Fitting an antibody to a mixed-charge patch on a Sneathiella protein

The target is UPF0235 protein CMN55_05465 from the bacterium Sneathiella, and the binder is an antibody Fv, a heavy-chain and a light-chain variable domain. The chemical problem is a patch that offers several things at once. Lysines and arginines (Lys59, Lys69, Arg71, Lys78) sit close to acids (Glu55, Glu73), while Phe13, Leu86, Leu88 and a few alanines give it a greasy side. Exposed strands and loops also leave backbone groups free for hydrogen bonds. A binder here has to match charge, grease and backbone together. No binding was measured for this document: the structures and the effects of every edit are computed predictions.

Target sequence: MTLPVRRGAAGAFLDIRLTPGAAQNRIEEIFMDGDGRVRLKVKVTAIPEKGKANEALVKLLAKSLKCGKGRIEVAAGKLDRNKTVLVLGDPAETEIDIKKWLETV

Starting antibody: VH: QVQLLESGGGLVQPGRSLRLSCAASGFTLDDYNMHWVRQPPGKGLEWVSGSRSDSNFAVYADSVKGRFTISRDSAKNSLHLQMNSLRVEDTALYYCAKVGTDSDSPSSGLSAFGIWGQGTMVTVSS VL: AIRMTQSPSSLSASVGDRVTITCRASQSISYSLNWYQQKPGKAPNLLIYAASDRPSGVPSRFSGSGSGTDFTLTISSLQPEDFATYYCQQSWDYPRTFGGGTKVEIK

The predicted pose of the binder on its target:
Amino acid sequence: MTLPVRRGAAGAFLDIRLTPGAAQNRIEEIFMDGDGRVRLKVKVTAIPEKGKANEALVKLLAKSLKCGKGRIEVAAGKLDRNKTVLVLGDPAETEIDIKKWLETV
Amino acid sequence: QVQLLESGGGLVQPGRSLRLSCAASGFTLDDYNMHWVRQPPGKGLEWVSGSRSDSNFAVYADSVKGRFTISRDSAKNSLHLQMNSLRVEDTALYYCAKVGTDSDSPSSGLSAFGIWGQGTMVTVSS
Amino acid sequence: AIRMTQSPSSLSASVGDRVTITCRASQSISYSLNWYQQKPGKAPNLLIYAASDRPSGVPSRFSGSGSGTDFTLTISSLQPEDFATYYCQQSWDYPRTFGGGTKVEIK
């Protein structure tokens, strides 16, 4: 199973399945979606109101990756549970760092 | 009311420097992603630089890397663009832009330029 | 960098016409495509974000569609005040890139 991370021009993209309104904030396991795409499952307590779930996602990822929130941007997935985030940095180094981080879930 | 006002443009010779300012009112600039976008006379829009709300992270167009520096002044609630080694190709109207609309939260994930200033003109000519 | 190809570069149309402007990205950008309207002598205004979302205050005759690489801005009934240049812009990756613009002239 491939990892849900790929290199971009300004960092690395990470594919997410976000569950809002959960009991707690958690980064969970990698899974294969019904469309064959691999995603990292993430739960947040924030409700799926405009921007609140995305804000919580960015905050949780930044804490777990031990980086500033300014490095993390939701690149796609307006109201969709399936999101793609861009983690800013050197593309090759960032992709490697995220791959190592994903092995800890 | 949310507003952006650019200043610091002018006529300069190639190789010289200018410092642009963008005064923000109606919101705290440090809470939002901010950008510079330029438009050469009679031409299209070109993205120049972006400053993330985390004050130490900035991105640049390849055409300006190493010559331009984006920065923030929290005390003045202003965005700046230091432009060194100016070239004729840098001639443009320079806009300051805020990500999101006047009602969006800083981390909403909206990435579009919702609020623009009126621009300040930079002319680089011999 | 992600190249944005916008067409046509200009068009003339009558009041009441349906107008369609297209934007193609050199790679998939998902739904991360914005449209701006710029009137002569003015700053750009955000018209559409996230391919199809309309900010408050934008008339309903403006609509956006598409995903991946192919995007469309539609003006369902052109009004005299719609004389402007329209730009698409991707917000998927950096550098941010704009299309070359479409100048709309009213006959």

Residues are numbered sequentially along each chain as shown, not by an antibody numbering scheme. Each variant was built on the template, the best design so far.

The first variant carried one edit, light-chain Y94D, in the third light-chain loop (CDR-L3). Tyr94 lay against the target's Ala10, Glu73, Leu86 and Leu88, and hydrogen-bonded to Glu73. The edit was predicted to be very harmful, and the template stayed as it was. No reliable placement emerged for Asp94, so its contacts cannot be described. A likely reason is charge: an acid replaced an aromatic ring right beside the target's own acid, Glu73.

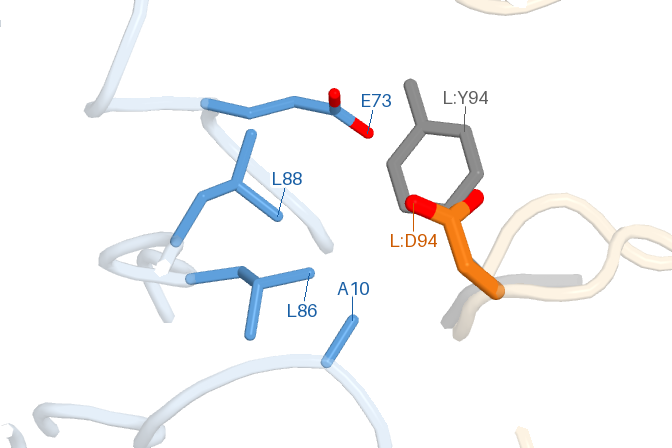
Light-chain Y94D, with the old side chain in gray, the new one in orange and the target's Ala10, Glu73, Leu86 and Leu88 in blue. Dashes in these pictures mark polar contacts in a single prediction; some don't hold up in repeat predictions, and the text doesn't count them.

The next variant joined three heavy-chain edits, R52Y/D104A/S108G. Arg52, in CDR-H2, formed a salt bridge with the target's Glu73, hydrogen-bonded to the backbone of Gly70, and rested on Gly70, Glu73 and Leu88. In CDR-H3, Asp104 had no steady contact, while Ser108 made a hydrogen bond to Asn54 through its own backbone. Together the edits were predicted to weaken binding, so none was kept. Tyr52 held on only to Leu88, Ala104 touched nothing steadily, and Gly108 made only light contacts. The loss of the positive charge facing Glu73 may have contributed, but the three effects cannot be separated.

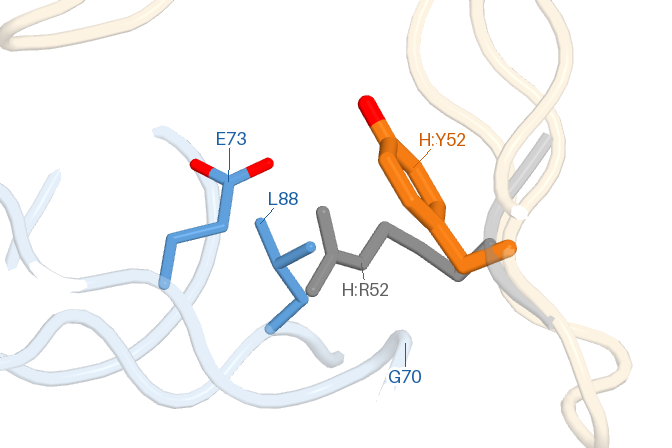
Heavy-chain R52Y, with the old binder laid onto the new pose and the target's Gly70, Glu73 and Leu88 shown.

Heavy-chain R52K then tested the same CDR-H2 position alone, starting again from Arg52 with its salt bridge to Glu73 and its hydrogen bond to the Gly70 backbone. This edit was predicted to strengthen binding, and Lys52 entered the template. Lysine kept the salt bridge and still lay against Gly70 and Leu88, though the backbone hydrogen bond was gone. Light-chain Asp53 also gained a salt bridge with the target's Lys78. Retained positive charge probably explains why the swap was tolerated; the contacts do not show clearly why it came out ahead of arginine.

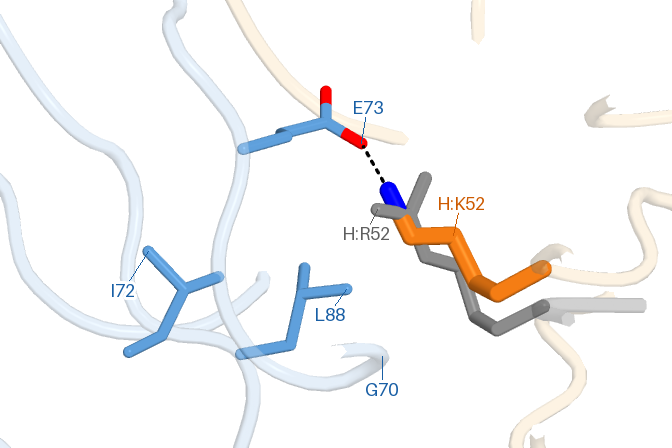
Heavy-chain R52K, with the target's Gly70, Ile72, Glu73 and Leu88 shown.

Light-chain Y31D came next, in CDR-L1. Tyr31 had rested on the target's Lys78 in the starting design, but in the current template it had no steady contact. The edit was predicted to strengthen binding and was carried forward. Asp31 hydrogen-bonded to the backbone of Gly77, while the salt bridge between light-chain Asp53 and Lys78 disappeared. A small acid may simply suit this polar, lysine-bearing edge better than an idle aromatic ring.

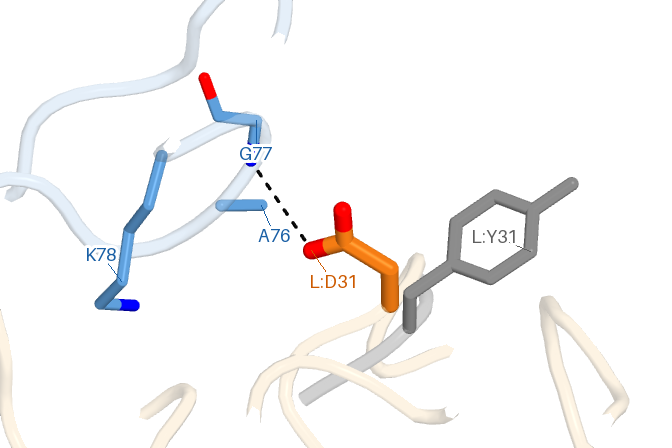
Light-chain Y31D, with the target's Ala76, Gly77 and Lys78 shown.

Light-chain Y94L returned to the CDR-L3 tyrosine, which still touched Ala10, Glu73, Leu86 and Leu88 and hydrogen-bonded to Glu73. It was predicted to be very harmful and was dropped. Leu94 kept only its contact with Ala10. Leucine is greasy but has neither an aromatic ring nor a polar group to offer Glu73, which probably explains the loss.

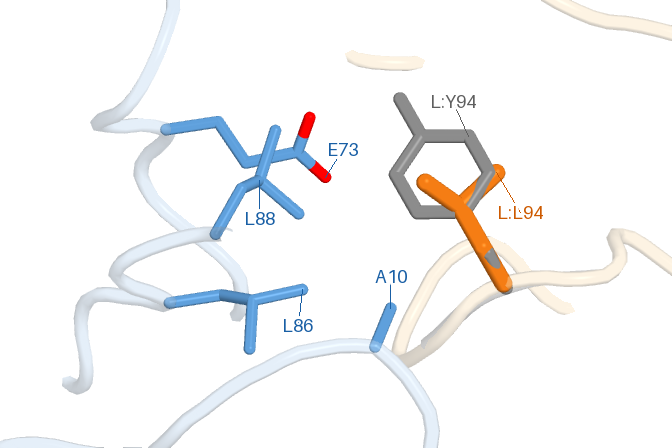
Light-chain Y94L, with the target's Ala10, Glu73, Leu86 and Leu88 shown.

Heavy-chain F57L altered the far end of CDR-H2, where Phe57 lay over the target's Leu88 and Gly89. The edit was predicted to be roughly harmless, with no clear change, and the template kept Phe57. Leu57 still covered Leu88 and touched Arg71 instead of Gly89. Both side chains are greasy, which likely explains the similar result.

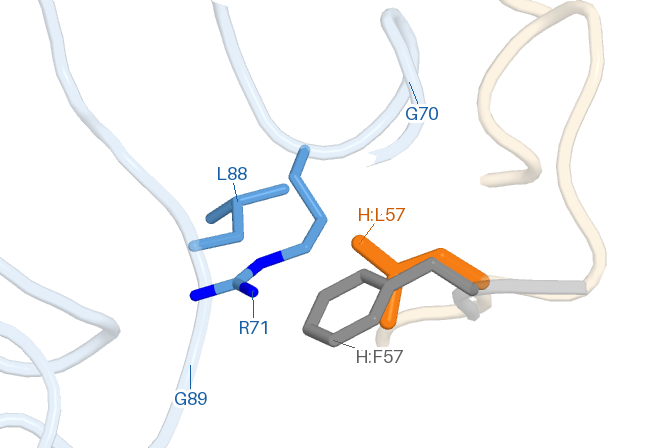
Heavy-chain F57L, with the target's Gly70, Arg71, Leu88 and Gly89 shown.

Light-chain W92K changed another CDR-L3 residue. Trp92 sat against Phe13, Ala75, Ala76 and Thr84 of the target. The edit was predicted to weaken binding greatly and was not kept. Lys92 still reached Phe13 and the two alanines, but it lost Thr84 and brought its positive charge near the target's Arg6. Light-chain Asp93 also lost its hydrogen bond to the Ala10 backbone. Trading a broad aromatic surface for a charge close to a like charge is the probable cause.

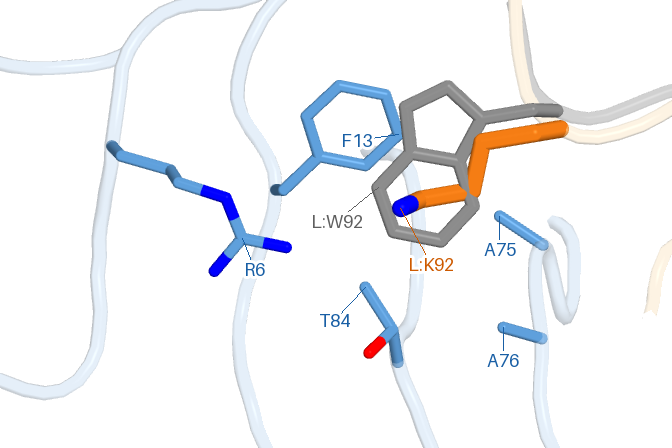
Light-chain W92K, with the target's Arg6, Phe13, Ala75, Ala76 and Thr84 shown.

Another variant combined heavy-chain S55F with light-chain D31S and R96H. Ser55, in CDR-H2, made slight contact with Gly70; Asp31 hydrogen-bonded to the Gly77 backbone; Arg96, in CDR-L3, formed a salt bridge with Glu73. The combination was predicted to be harmful, and the template did not change. Neither Phe55 nor Ser31 found a steady contact, and His96 only grazed Glu73. A salt bridge between heavy-chain Asp54 and the target's Lys69 was lost too. Histidine is usually a weaker positive partner than arginine, which may be part of the story, but the blame cannot be divided among the edits.

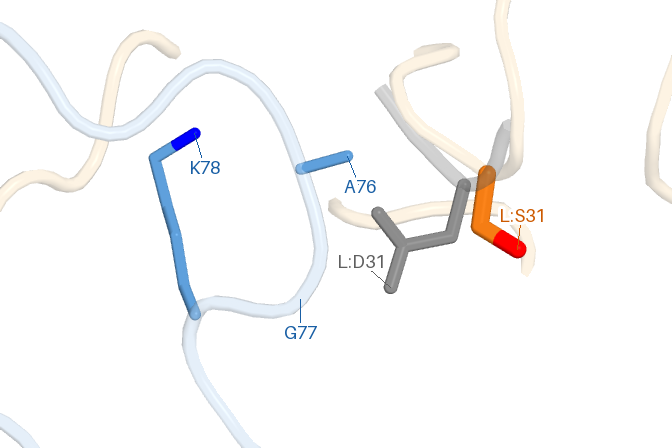
Light-chain D31S, with the target's Ala76, Gly77 and Lys78 shown.

The following variant joined heavy-chain K52R with light-chain Y94W and R96K. Lys52 had its salt bridge to Glu73 and its contacts with Gly70 and Leu88; Tyr94 had its hydrogen bond to Glu73 and its greasy neighbors; Arg96 was paired with Glu73. As a set, the edits were predicted to strengthen binding, and all three joined the template, returning heavy-chain position 52 to arginine. Arg52 now hydrogen-bonded to the Leu88 backbone and lay along Leu88 and Arg71, despite the like charge there. Trp94 kept the Glu73 hydrogen bond and touched Ala10, Glu73 and Leu88, while Lys96 kept the salt bridge. Heavy-chain Asn33 gained a hydrogen bond to the Gly70 backbone. The light-chain edits preserved aromatic and basic character, which fits the outcome, though no single edit can claim it.

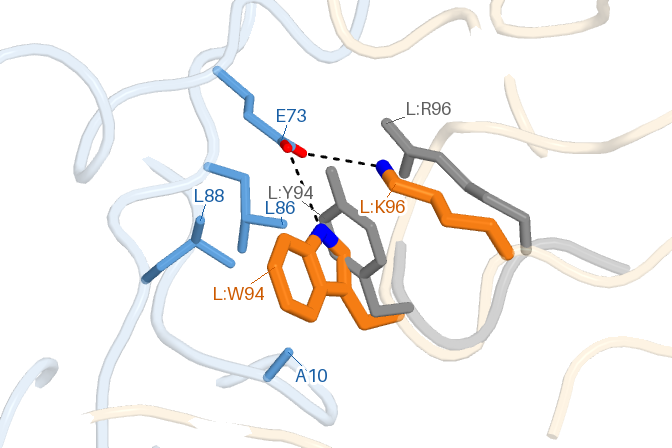
Light-chain Y94W and R96K, with the target's Ala10, Glu73, Leu86 and Leu88 shown.

Heavy-chain N33Y/F57T/G109M touched three loops. Asn33, in CDR-H1, hydrogen-bonded to the Gly70 backbone; Phe57 covered Ala10, Leu88 and Gly89; Gly109, in CDR-H3, shared a backbone-to-backbone hydrogen bond with Val74. The trio was predicted to weaken binding and was set aside. The antibody shifted on the target. Tyr33 hydrogen-bonded to the backbones of Gly70 and Ile72, but Thr57 touched only Arg71, Met109 had no steady contact, and Arg52 left Leu88. Lost greasy cover from Phe57 is one plausible factor among several.

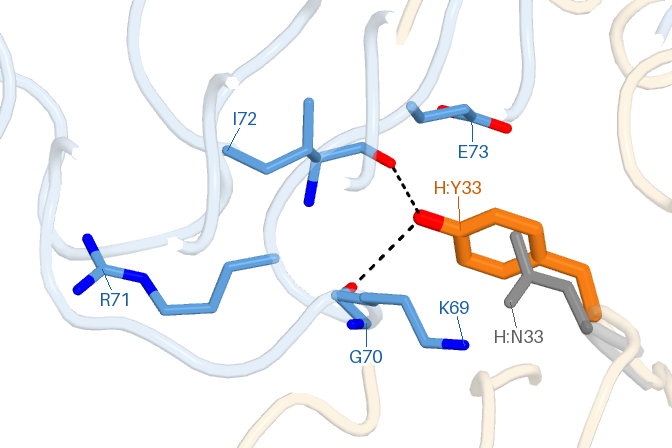
Heavy-chain N33Y, with the old binder laid onto the new pose and the target's Lys69, Gly70, Arg71, Ile72 and Glu73 shown.

Light-chain S91N changed a CDR-L3 residue that had no steady contact with the target. It was predicted to make essentially no difference, and Ser91 stayed. Asn91 gained only a slight touch on Ala75, in keeping with one small polar residue replacing another at the margin.

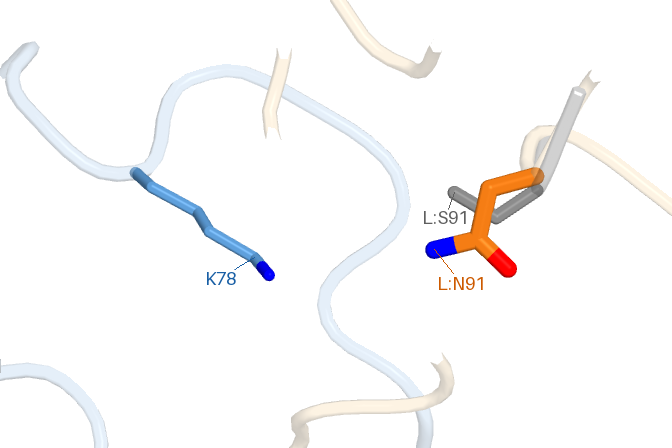
Light-chain S91N, with the target's Lys78 shown.

Heavy-chain S111D was an edit in CDR-H3, where Ser111 rested against Glu73. It was predicted to be very harmful and was rejected. Asp111 did form a salt bridge with Lys78, and Arg52 regained one with Glu73, but the whole antibody shifted and Asn33 lost Gly70. Placing an acid next to Glu73 may have forced that move; the new salt bridges evidently did not make up for it in the prediction.

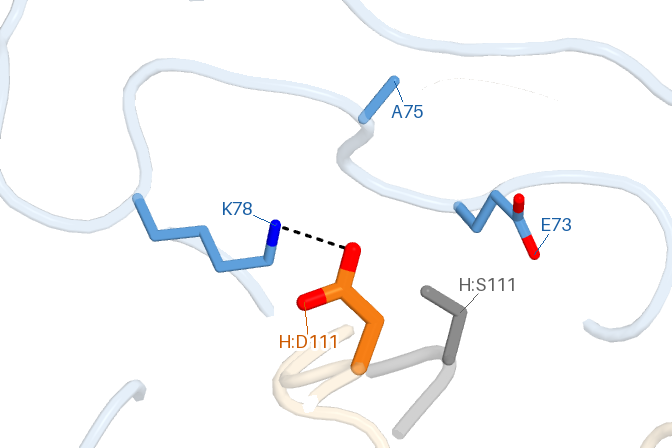
Heavy-chain S111D, with the target's Glu73, Ala75 and Lys78 shown.

Heavy-chain R52N/F57L/P106G came next. Arg52 hydrogen-bonded to the Leu88 backbone and lay against Leu88 and Arg71; Phe57 covered Ala10, Leu88 and Gly89; Pro106, in CDR-H3, brushed Lys69. Together these edits were predicted to be harmful, and the template held. Asn52 switched to the Gly70 backbone, Leu57 kept only Leu88, and Gly106 made slight contact with Glu55. Asn33 lost Gly70, and heavy-chain Ser105 lost its hydrogen bond to Glu55. Asparagine is shorter than arginine and uncharged, which may matter, but the edits were not tested apart here.

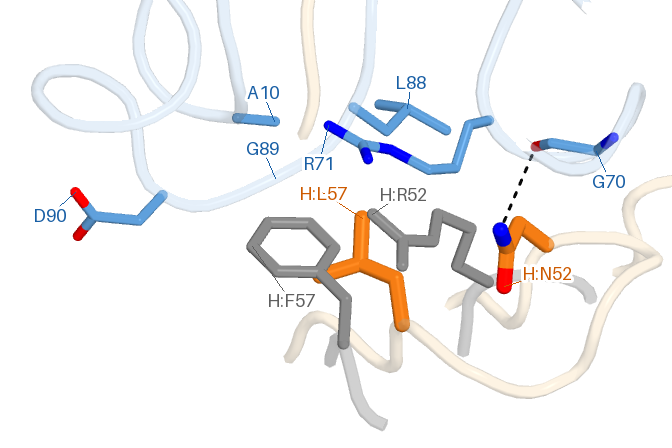
Heavy-chain R52N and F57L, with the target's Ala10, Gly70, Arg71, Leu88, Gly89 and Asp90 shown.

Heavy-chain S108L enlarged a CDR-H3 residue that only skimmed Asn54. It was predicted to weaken binding greatly, so Ser108 remained. Leu108 settled against Gly51, the antibody shifted, and Asn33 again lost Gly70. A bulky greasy side chain probably fits poorly beside polar Asn54.

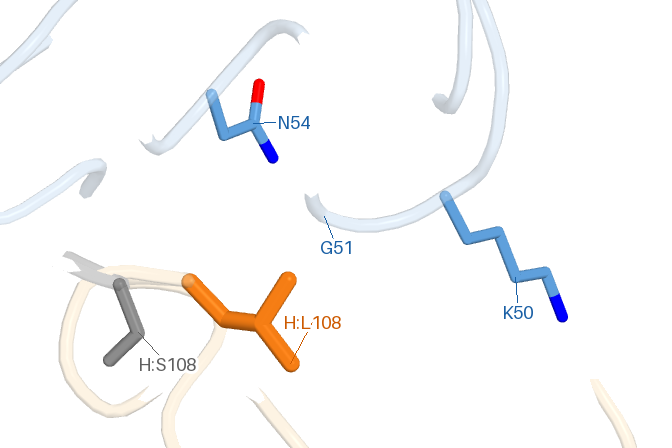
Heavy-chain S108L, with the target's Lys50, Gly51 and Asn54 shown.

Heavy-chain R52F again tested CDR-H2, where Arg52 touched Arg71 and Leu88 and hydrogen-bonded to the Leu88 backbone. The edit was predicted to be very harmful, and Arg52 was retained. Phe52 still lay on Leu88 but had no polar group with which to replace the hydrogen bond, the likeliest reason for the drop.

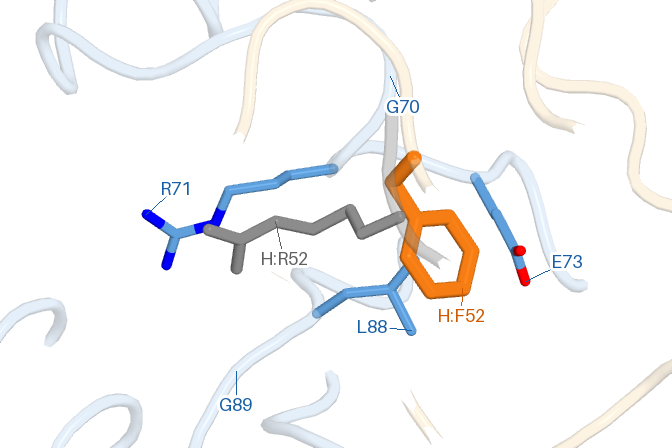
Heavy-chain R52F, with the target's Gly70, Arg71, Glu73, Leu88 and Gly89 shown.

The best design overall was therefore the template formed by heavy-chain K52R with light-chain Y94W and R96K. Compared with the start, it differs only in the light chain, at Y31D, Y94W and R96K, and is predicted to bind far more strongly.

Final antibody: VH: QVQLLESGGGLVQPGRSLRLSCAASGFTLDDYNMHWVRQPPGKGLEWVSGSRSDSNFAVYADSVKGRFTISRDSAKNSLHLQMNSLRVEDTALYYCAKVGTDSDSPSSGLSAFGIWGQGTMVTVSS VL: AIRMTQSPSSLSASVGDRVTITCRASQSISDSLNWYQQKPGKAPNLLIYAASDRPSGVPSRFSGSGSGTDFTLTISSLQPEDFATYYCQQSWDWPKTFGGGTKVEIK

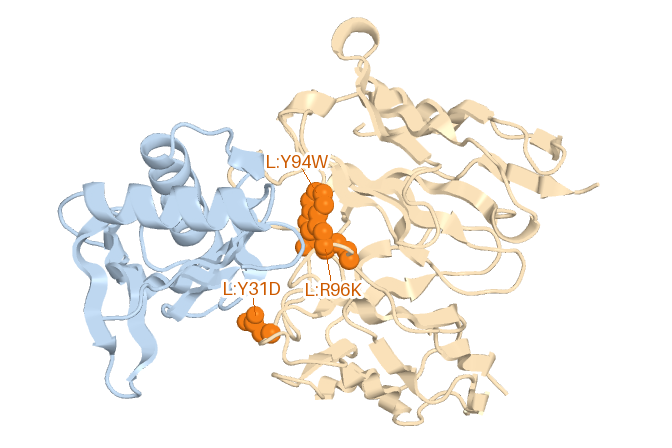
The whole final complex, with the target in pale blue, the binder in pale orange and the side chains that differ from the start as orange spheres.

What does this target want from a binder? The predictions favor an aromatic side chain that can also hydrogen-bond at light-chain position 94, where Tyr and Trp both served and Asp and Leu, each tested alone, did not. They favor keeping Trp at light-chain 92, over Phe13 and the alanines, rather than a lysine near Arg6. Heavy-chain 52 calls for a long, basic side chain: Arg and Lys both appeared in successful templates, Phe alone was very harmful, and Tyr and Asn failed in combinations. Light-chain 96 seems to need a base to pair with Glu73, though His was tested only alongside other edits. Asp at light-chain 31 is favored over Tyr, while the case against Ser there is less certain.

Heavy-chain 57 accepts Phe or Leu, so grease seems to matter more than exact shape; Thr was tried only in company. Asn33 and Gly109 look worth keeping, with the same caution. The clearest things to avoid are new acids beside Glu73, as at light-chain 94 and heavy-chain 111, and a bulky greasy residue at heavy-chain 108. An extra salt bridge is no guarantee of a better prediction if gaining it moves the whole antibody.